# A nanobody interface with a HicA family toxin

The target was a HicA family toxin from a type II toxin-antitoxin system of an Anaerolineae bacterium. The modelled site lay across its strands and the neighboring helices and loops. Every effect on binding described here was calculated, as was every structure, and none was measured.

Target sequence: MTRKQKRLQRIRNNPKNVHPDDLQRILEDHGFELVRIRGSHHAFAGFVGREERNITIPIHSKVVKTVYVREVLALIDEIEALSEDGTSHDEA

Starting nanobody: EVQLVESGGGLVQAGGSLRLFCAASGFTVSNYGMAWLRQAPGKRREWVALIQSRGNLFYADSVKDRFTISRDNAKNTVSLQMNSLKPEDTAIYFCARFSAEDGPLWGQGTQVTVSS

In silico complex, binder last:
């Protein structure tokens, strides 16, 4: 398992205890970028296939509410289902 | 002042290549996520490629293996090498910078037209 896969699996195994930084990292690992913060709302943008997708995560503490972790995991499941090779990490 | 200026667009025959450039001023490109997006007439804007500040690269499926995003930190530019161009690649191409504090910044765009 790659480092990205191990990180994702840890979050899947324990979605109730996810730090915002870890959630941001798995979003970034799947091509999402933090594009704006307004108050507690952290807005991420990226794409699934070629479609633009947006997801906003309210962050009030060092533990993200489980409902939002599950929303992120569902998005990642969708991305992985469309990809035959689930990874890309080429350098620039 | 903070600015992005795209260049390198034009008319090219199908199967051809173009290289787009995005010149940044007022900030350092390697500190931010930088992207190319495109919009064809009557269509939604779509993502093409992303280079994250950490150096990870992501591509839309429609351009994977044909397009390459890169940055030149010495010139403070981001570029998009586009090979094996198809008529469906016809669009205005925008360079974007993402910043949590300031929000997204876009350039004016550069037209790419691929004829059959």
């Amino acid at each position: 398992m790659t480092r990205k896969q191990k990180r994702l699996q840890r979050i899947r195994n324990n979605p109730k205890n996810v730090h915002p930084d870890d959630l941001q990292r798995i979003l970034e690992d799947h091509g999402f970028e933090l594009v704006r913060i307004r108050g507690s709302h952290h807005a991420f943008a990226g794409f699934v296939g070629r479609e633009e997708r947006n997801i906003t995560i309210p962050i009030h503490s060092k533990v993200v509410k489980t409902v939002y972790v599950r929303e992120v995991l569902a998005l990642i499941d969708e991305i992985e289902a469309l990809s035959e090779d689930g990874t890309s990490h080429d350098e620039a | 002042e903070v600015q992005l200026v795209e260049s390198g667009g034009g008319l090219v025959q199908a199967g051809g290549s173009l290289r787009l450039f995005c010149a940044a001023s007022g900030f350092t490109v390697s500190n931010y996520g930088m992207a190319w997006l495109r919009q064809a007439p009557g269509k939604r804007r779509e993502w093409v490629a992303l280079i994250q500040s950490r150096g990870n690269l992501f591509y839309a499926d429609s351009v994977k293996d044909r397009f390459t995003i890169s940055r030149d930190n010495a010139k403070n530019t981001v570029s998009l090498q586009m090979n094996s161009l198809k008529p469906e690649d016809t669009a205005i191409y925008f360079c974007a910078r993402f910043s949590a504090e300031d929000g997204p910044l876009w350039g004016q765009g550069t037209q790419v037209t691929v004829s059959s």

Numbering ran sequentially along each chain, without an antibody scheme. A script chose the replacements, and each variant was built on and compared with the incumbent, the best design so far.

In the starting CDR2, Q52 hydrogen-bonded to the backbone of target E28, R54 formed salt bridges with target E28 and D29, and F58 lay against target D29 to G31. Framework W47 covered target A45 to F47 and E52, while F98 of CDR3 rested on target E33 and V35.

## CDR2 and the CDR3 contact with target V35

The first variant combined Y59E in CDR2 with S99L in CDR3. Binder Y59 had only grazed target F47, and S99 had grazed target V35. The pair ranked about level with the incumbent and was not kept. In a shifted pose, E59 brushed target T87, and L99 brushed target A45, E52 and N54. Binder L57 gained a backbone hydrogen bond with target H89, F58 met target S88, and E101 paired with target R36, while L50 left target G31. These new contacts brought no net predicted benefit.

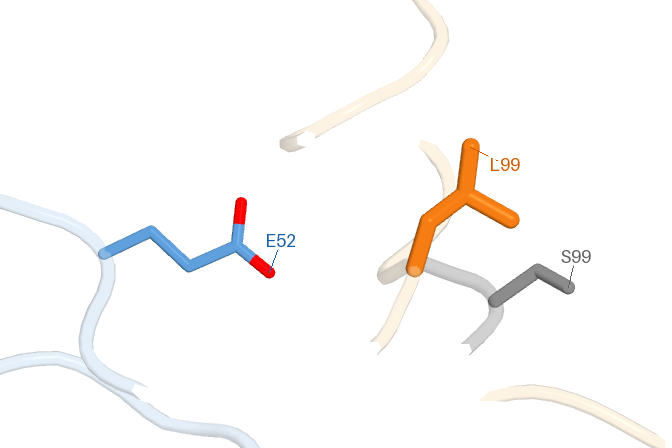
S99L near target E52, with the old binder laid onto the new pose, the old side chain gray, the new one orange and the target blue. Only one of the repeated predictions is pictured each time, with dashes for its possible hydrogen bonds; the text follows the consensus of the predictions, so the two can differ.

G55Q added a side chain to a CDR2 glycine that had no steady target contact. Computed binding went down, and the variant could not be placed reliably. Glycine allows backbone angles that other residues resist, so the loop may have needed that freedom.

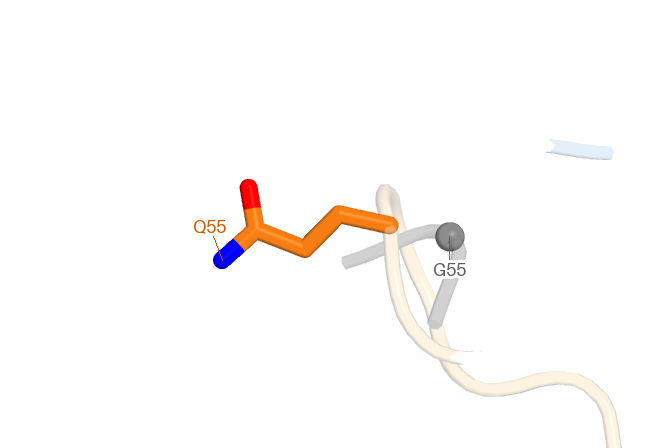
G55Q laid onto the earlier design's pose, with no target residue close enough to draw.

L50K put lysine where a CDR2 leucine had rested on target G31. Predicted affinity decreased sharply, and no dependable pose emerged. A charge was probably costly in a spot where the target would limit its access to water.

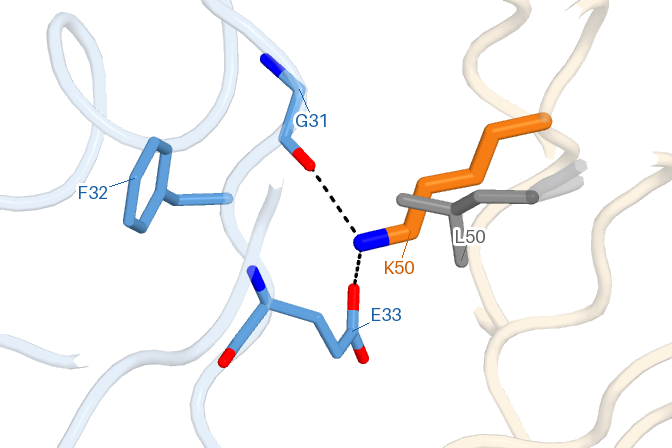
L50K beside target G31, F32 and E33.

S99K and G103Q changed CDR3 together. Both old residues had lightly touched target V35, and G103 had also brushed target R36. The variant came out behind in the prediction. Its placement was uncertain, and the loss could not be assigned to either replacement.

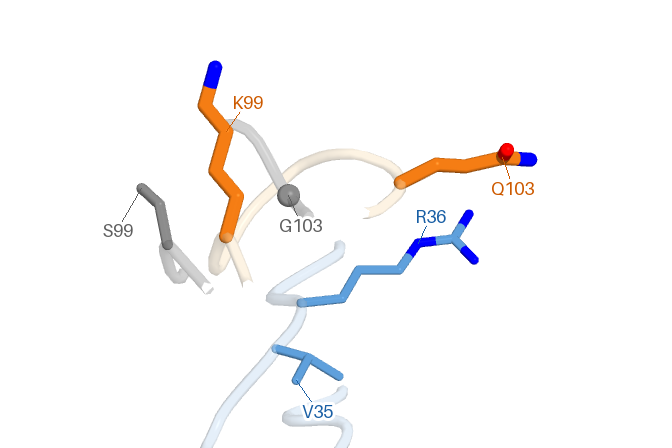
S99K and G103Q with target V35 and R36.

S99F placed an aromatic ring at the serine that had skimmed target V35. It ranked lower, with no well-defined pose. The rigid ring may have fitted this part of the loop poorly, though no contacts were available to show it.

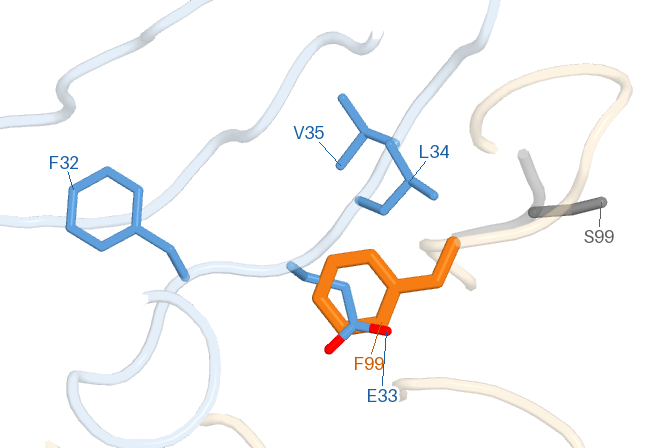
S99F laid onto the earlier design's pose, with target F32, E33, L34 and V35.

L57R introduced a positive charge where the CDR2 leucine had brushed the acidic target residues D90 and E91. Computed binding was essentially unchanged, and the incumbent stayed. The arginine found no steady partner, so nearby opposite charges had not been enough to produce a salt bridge.

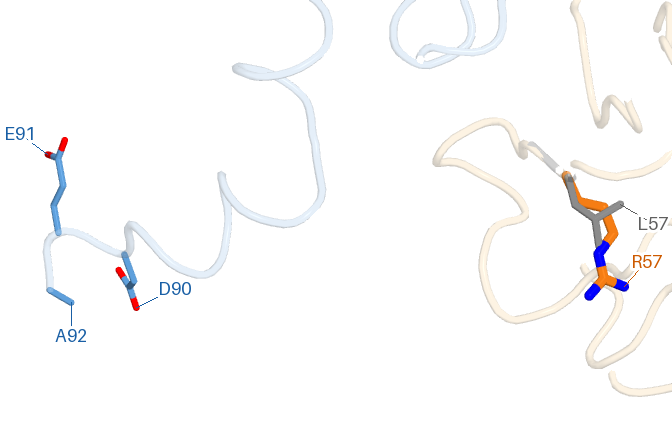
L57R near target D90, E91 and A92.

S99R exchanged the serine at the edge of target V35 for arginine. The prediction was about even, and the replacement was dropped. The pose moved, leaving R99 in light contact with target V35, A45, E52 and N54, while binder E101 formed salt bridges with target R36 and R38. Since arginine was tolerated, neither size nor positive charge alone seemed to explain the earlier losses involving position 99.

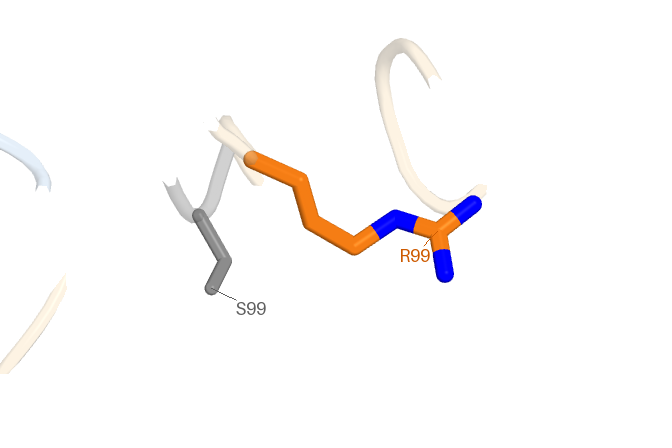
S99R with the old binder laid onto the new pose and no target residue close enough to draw.

Y59F removed the hydroxyl from the CDR2 tyrosine that had grazed target F47. It was computed to be unfavorable, and the complex became uncertain. The tyrosine's faint target contact did not explain the loss.

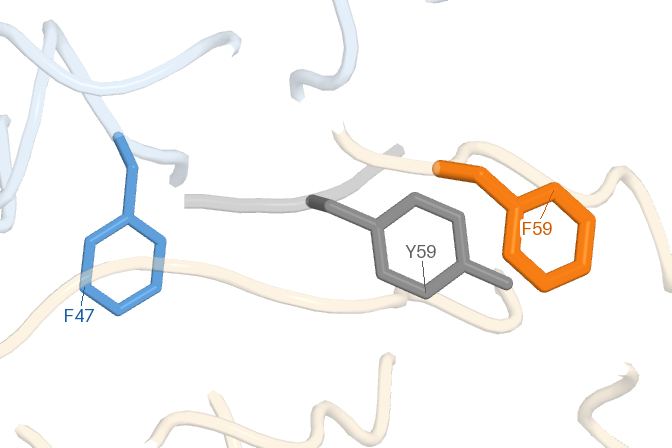
Y59F beside target F47.

Q52H replaced the glutamine that had lain against target E28 and hydrogen-bonded to its backbone. The variant ranked far lower and had no trustworthy pose. Histidine can also donate a hydrogen bond, but its shorter, stiffer side chain probably could not reproduce the amide's geometry.

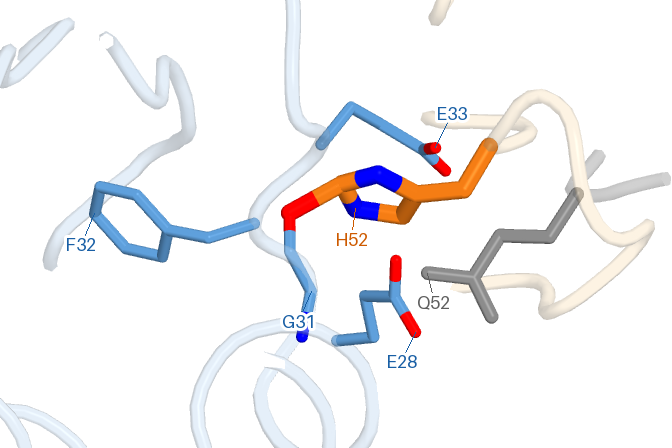
Q52H with target E28, G31, F32 and E33.

## The target's C-terminal stretch and the surface around its F47

L57W and P104L were made together, still on the starting design. Binder L57 had brushed target D90 and E91, and P104 of CDR3 had brushed target V35 and R36. The pair came out ahead in the prediction and became the incumbent. The pose shifted, with W57 only grazing target H89 and L104 settling against target F47 and E52. Leucine against an aromatic ring was a plausible source of the gain, but neither replacement was tested alone.

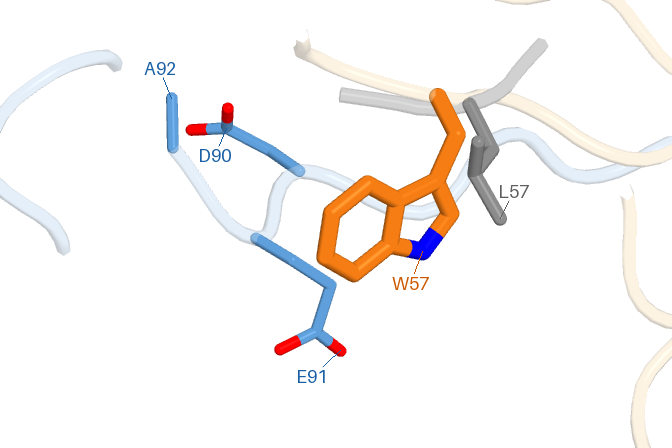
L57W near target D90, E91 and A92.

Y59E was then made by itself on this incumbent, where the tyrosine had lightly touched target T87 and S88. Predicted affinity increased, and E59 was carried forward with W57 and L104. Backbone-to-backbone hydrogen bonds now joined binder E59, W57 and G55 to target T87, H89 and E91, respectively, and W57 also lay against H89. The salt bridge from binder R54 to target D29 was lost, as was the contact of binder F98 with target E33.

The pattern suggested strand-like pairing between CDR2 and the target's C-terminal stretch. Because the bonds used main-chain atoms, glutamate probably helped indirectly. The same replacement had brought no gain alongside S99L, so its value appeared to depend on the surrounding sequence.

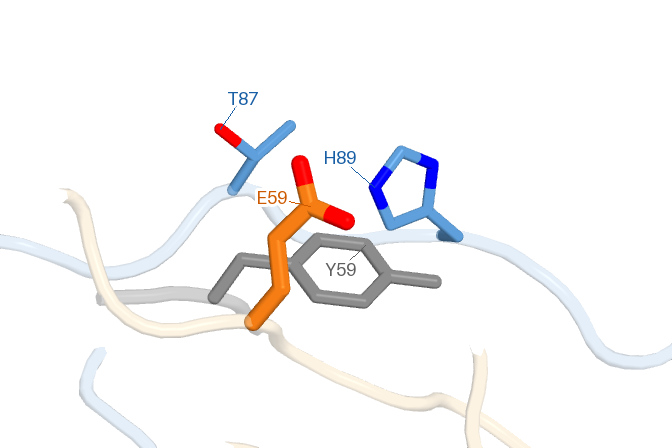
Y59E with target T87 and H89.

L50I moved the branch point of the binder leucine, which by now rested on target F47. The variant ranked about the same, and leucine was retained. Isoleucine met the same ring, suggesting that either aliphatic shape could serve.

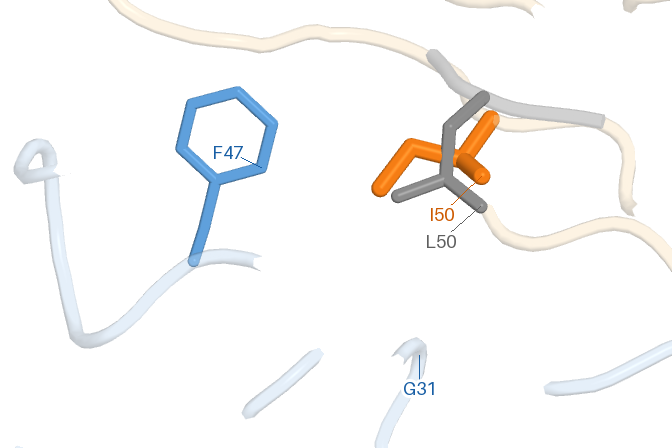
L50I with target G31 and F47.

A100V and L104N altered CDR3, where A100 had sat against target R36 and L104 against target F47 and E52. Computed binding went down steeply, and the nanobody had no reliable placement. Asparagine may have been too short and polar for the aromatic surface, or valine may have crowded the arginine; the pair did not separate these possibilities.

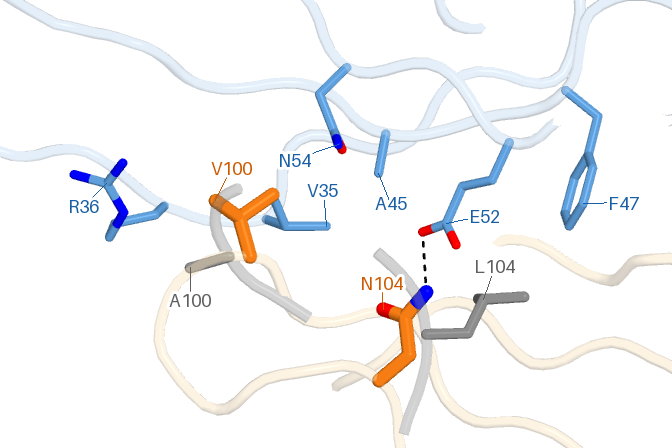
A100V and L104N with target V35, R36, A45, F47, E52 and N54.

L104V shortened the leucine lying on target F47 and E52. It came out far behind in the prediction, with the pose unresolved. Valine is also nonpolar, so hydrophobicity without sufficient reach appeared inadequate here.

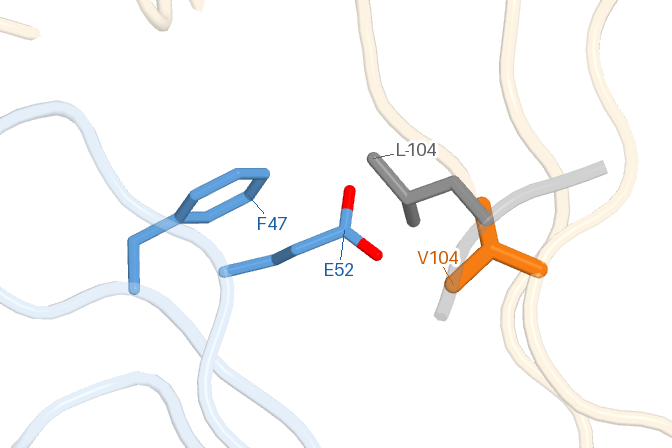
L104V laid onto the earlier design's pose, with target F47 and E52.

L104F put a ring at the same contact with target F47 and E52. It was computed to be favorable and joined W57 and E59 in the new incumbent. F104 kept both partners and also reached target A45. Binder F98 regained target E33 but left target G46, while target E91 lost its backbone bond with binder G55 and its salt bridge with binder R71. Broader nonpolar coverage of the target's strands probably outweighed those losses, consistent with the rising order of valine, leucine and phenylalanine.

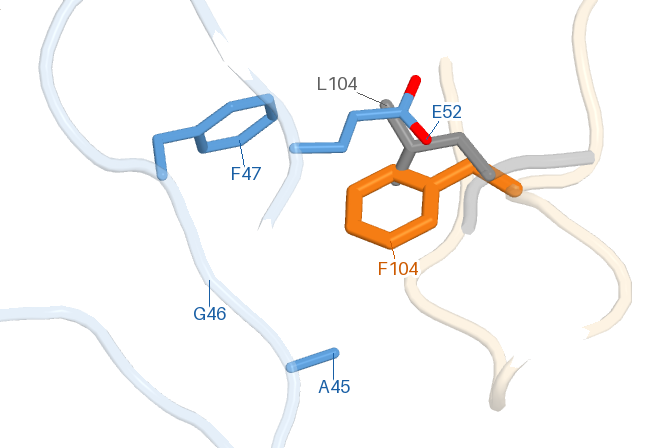
L104F with target A45, G46, F47 and E52.

## The target's turn from E28 to E33

Q52N removed a methylene from the binder glutamine, which now hydrogen-bonded to the backbones of target E28 and F32. Predicted affinity decreased greatly. Asparagine kept the bond to E28 but not to F32, and binder F104 lost target A45. Binder L50 gained contact with target G31, and binder I51 and G55 engaged target E91, without compensating. Together with the histidine result, this suggested that glutamine's length and amide geometry both mattered.

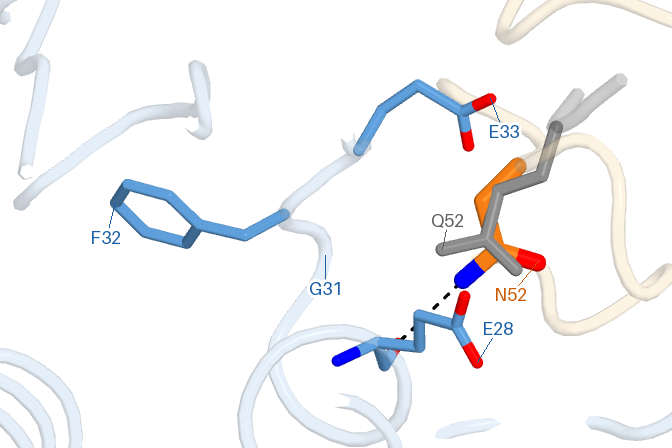
Q52N with target E28, G31, F32 and E33.

G33A in CDR1 was paired with L50Q. Binder G33 had skimmed target E33, and L50 had rested on target F47. The variant ranked far lower. A33 pressed against target E33 and Q50 hydrogen-bonded to the backbone of target G31, while binder G55 and W57 gained bonds to the backbones of target E91 and D90, respectively. However, binder W47 lost its hydrogen bond to target G49, and binder D61 approached the like-charged target E84. Losing nonpolar contact at position 50 was a likely cost, in line with the lysine and isoleucine results, although G33A could have contributed.

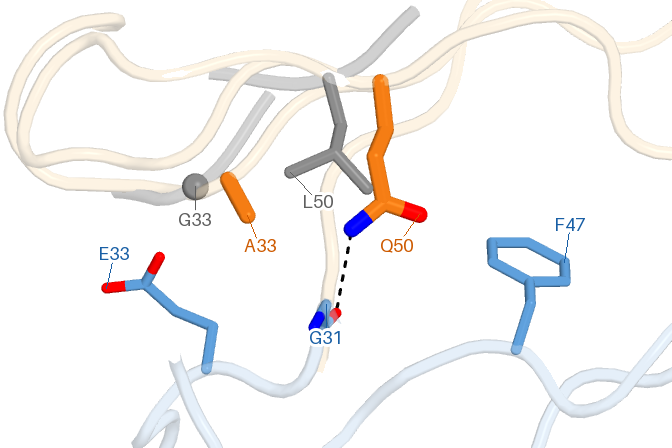
L50Q and G33A with target G31, E33 and F47.

## The whole interface

The best design overall carried L57W, Y59E and P104F, and it came out far ahead of the start in the prediction, with a confidently modelled interface.

Final nanobody: EVQLVESGGGLVQAGGSLRLFCAASGFTVSNYGMAWLRQAPGKRREWVALIQSRGNWFEADSVKDRFTISRDNAKNTVSLQMNSLKPEDTAIYFCARFSAEDGFLWGQGTQVTVSS

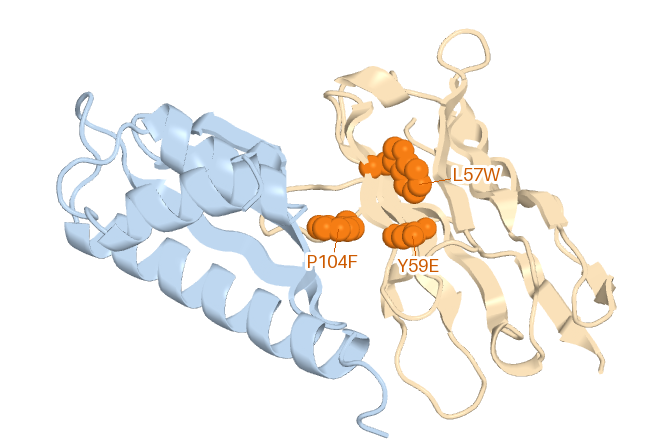
The final complex, with the target pale blue, the binder pale orange and the side chains that differ from the start as orange spheres.

The predictions favored a nonpolar cluster around target F47, built from binder L37, W47, L50, F98 and F104. Position 104 did best with a large aromatic side chain, and position 50 accepted leucine or isoleucine. Glutamine was preferred at binder position 52, where it spanned the backbones of target E28 and F32.

Around that center, binder R44, R54 and E101 formed salt bridges with target E51, E28 and R36, respectively. Binder S53 hydrogen-bonded to target E33, and F58 covered target D29 and G31. None of these positions was varied. W57 and E59 belonged to the favored combination, though neither was among the main final contacts.

The predictions disfavored lysine at binder position 50, histidine or asparagine at 52, glutamine in place of G55, phenylalanine at 59 or 99, and valine at 104. Polar amides at 50 and 104 also fared badly, but were tried only alongside other replacements. Overall, computed binding favored covering target F47 and preserving the reach of binder Q52 over adding positive charge at the rim.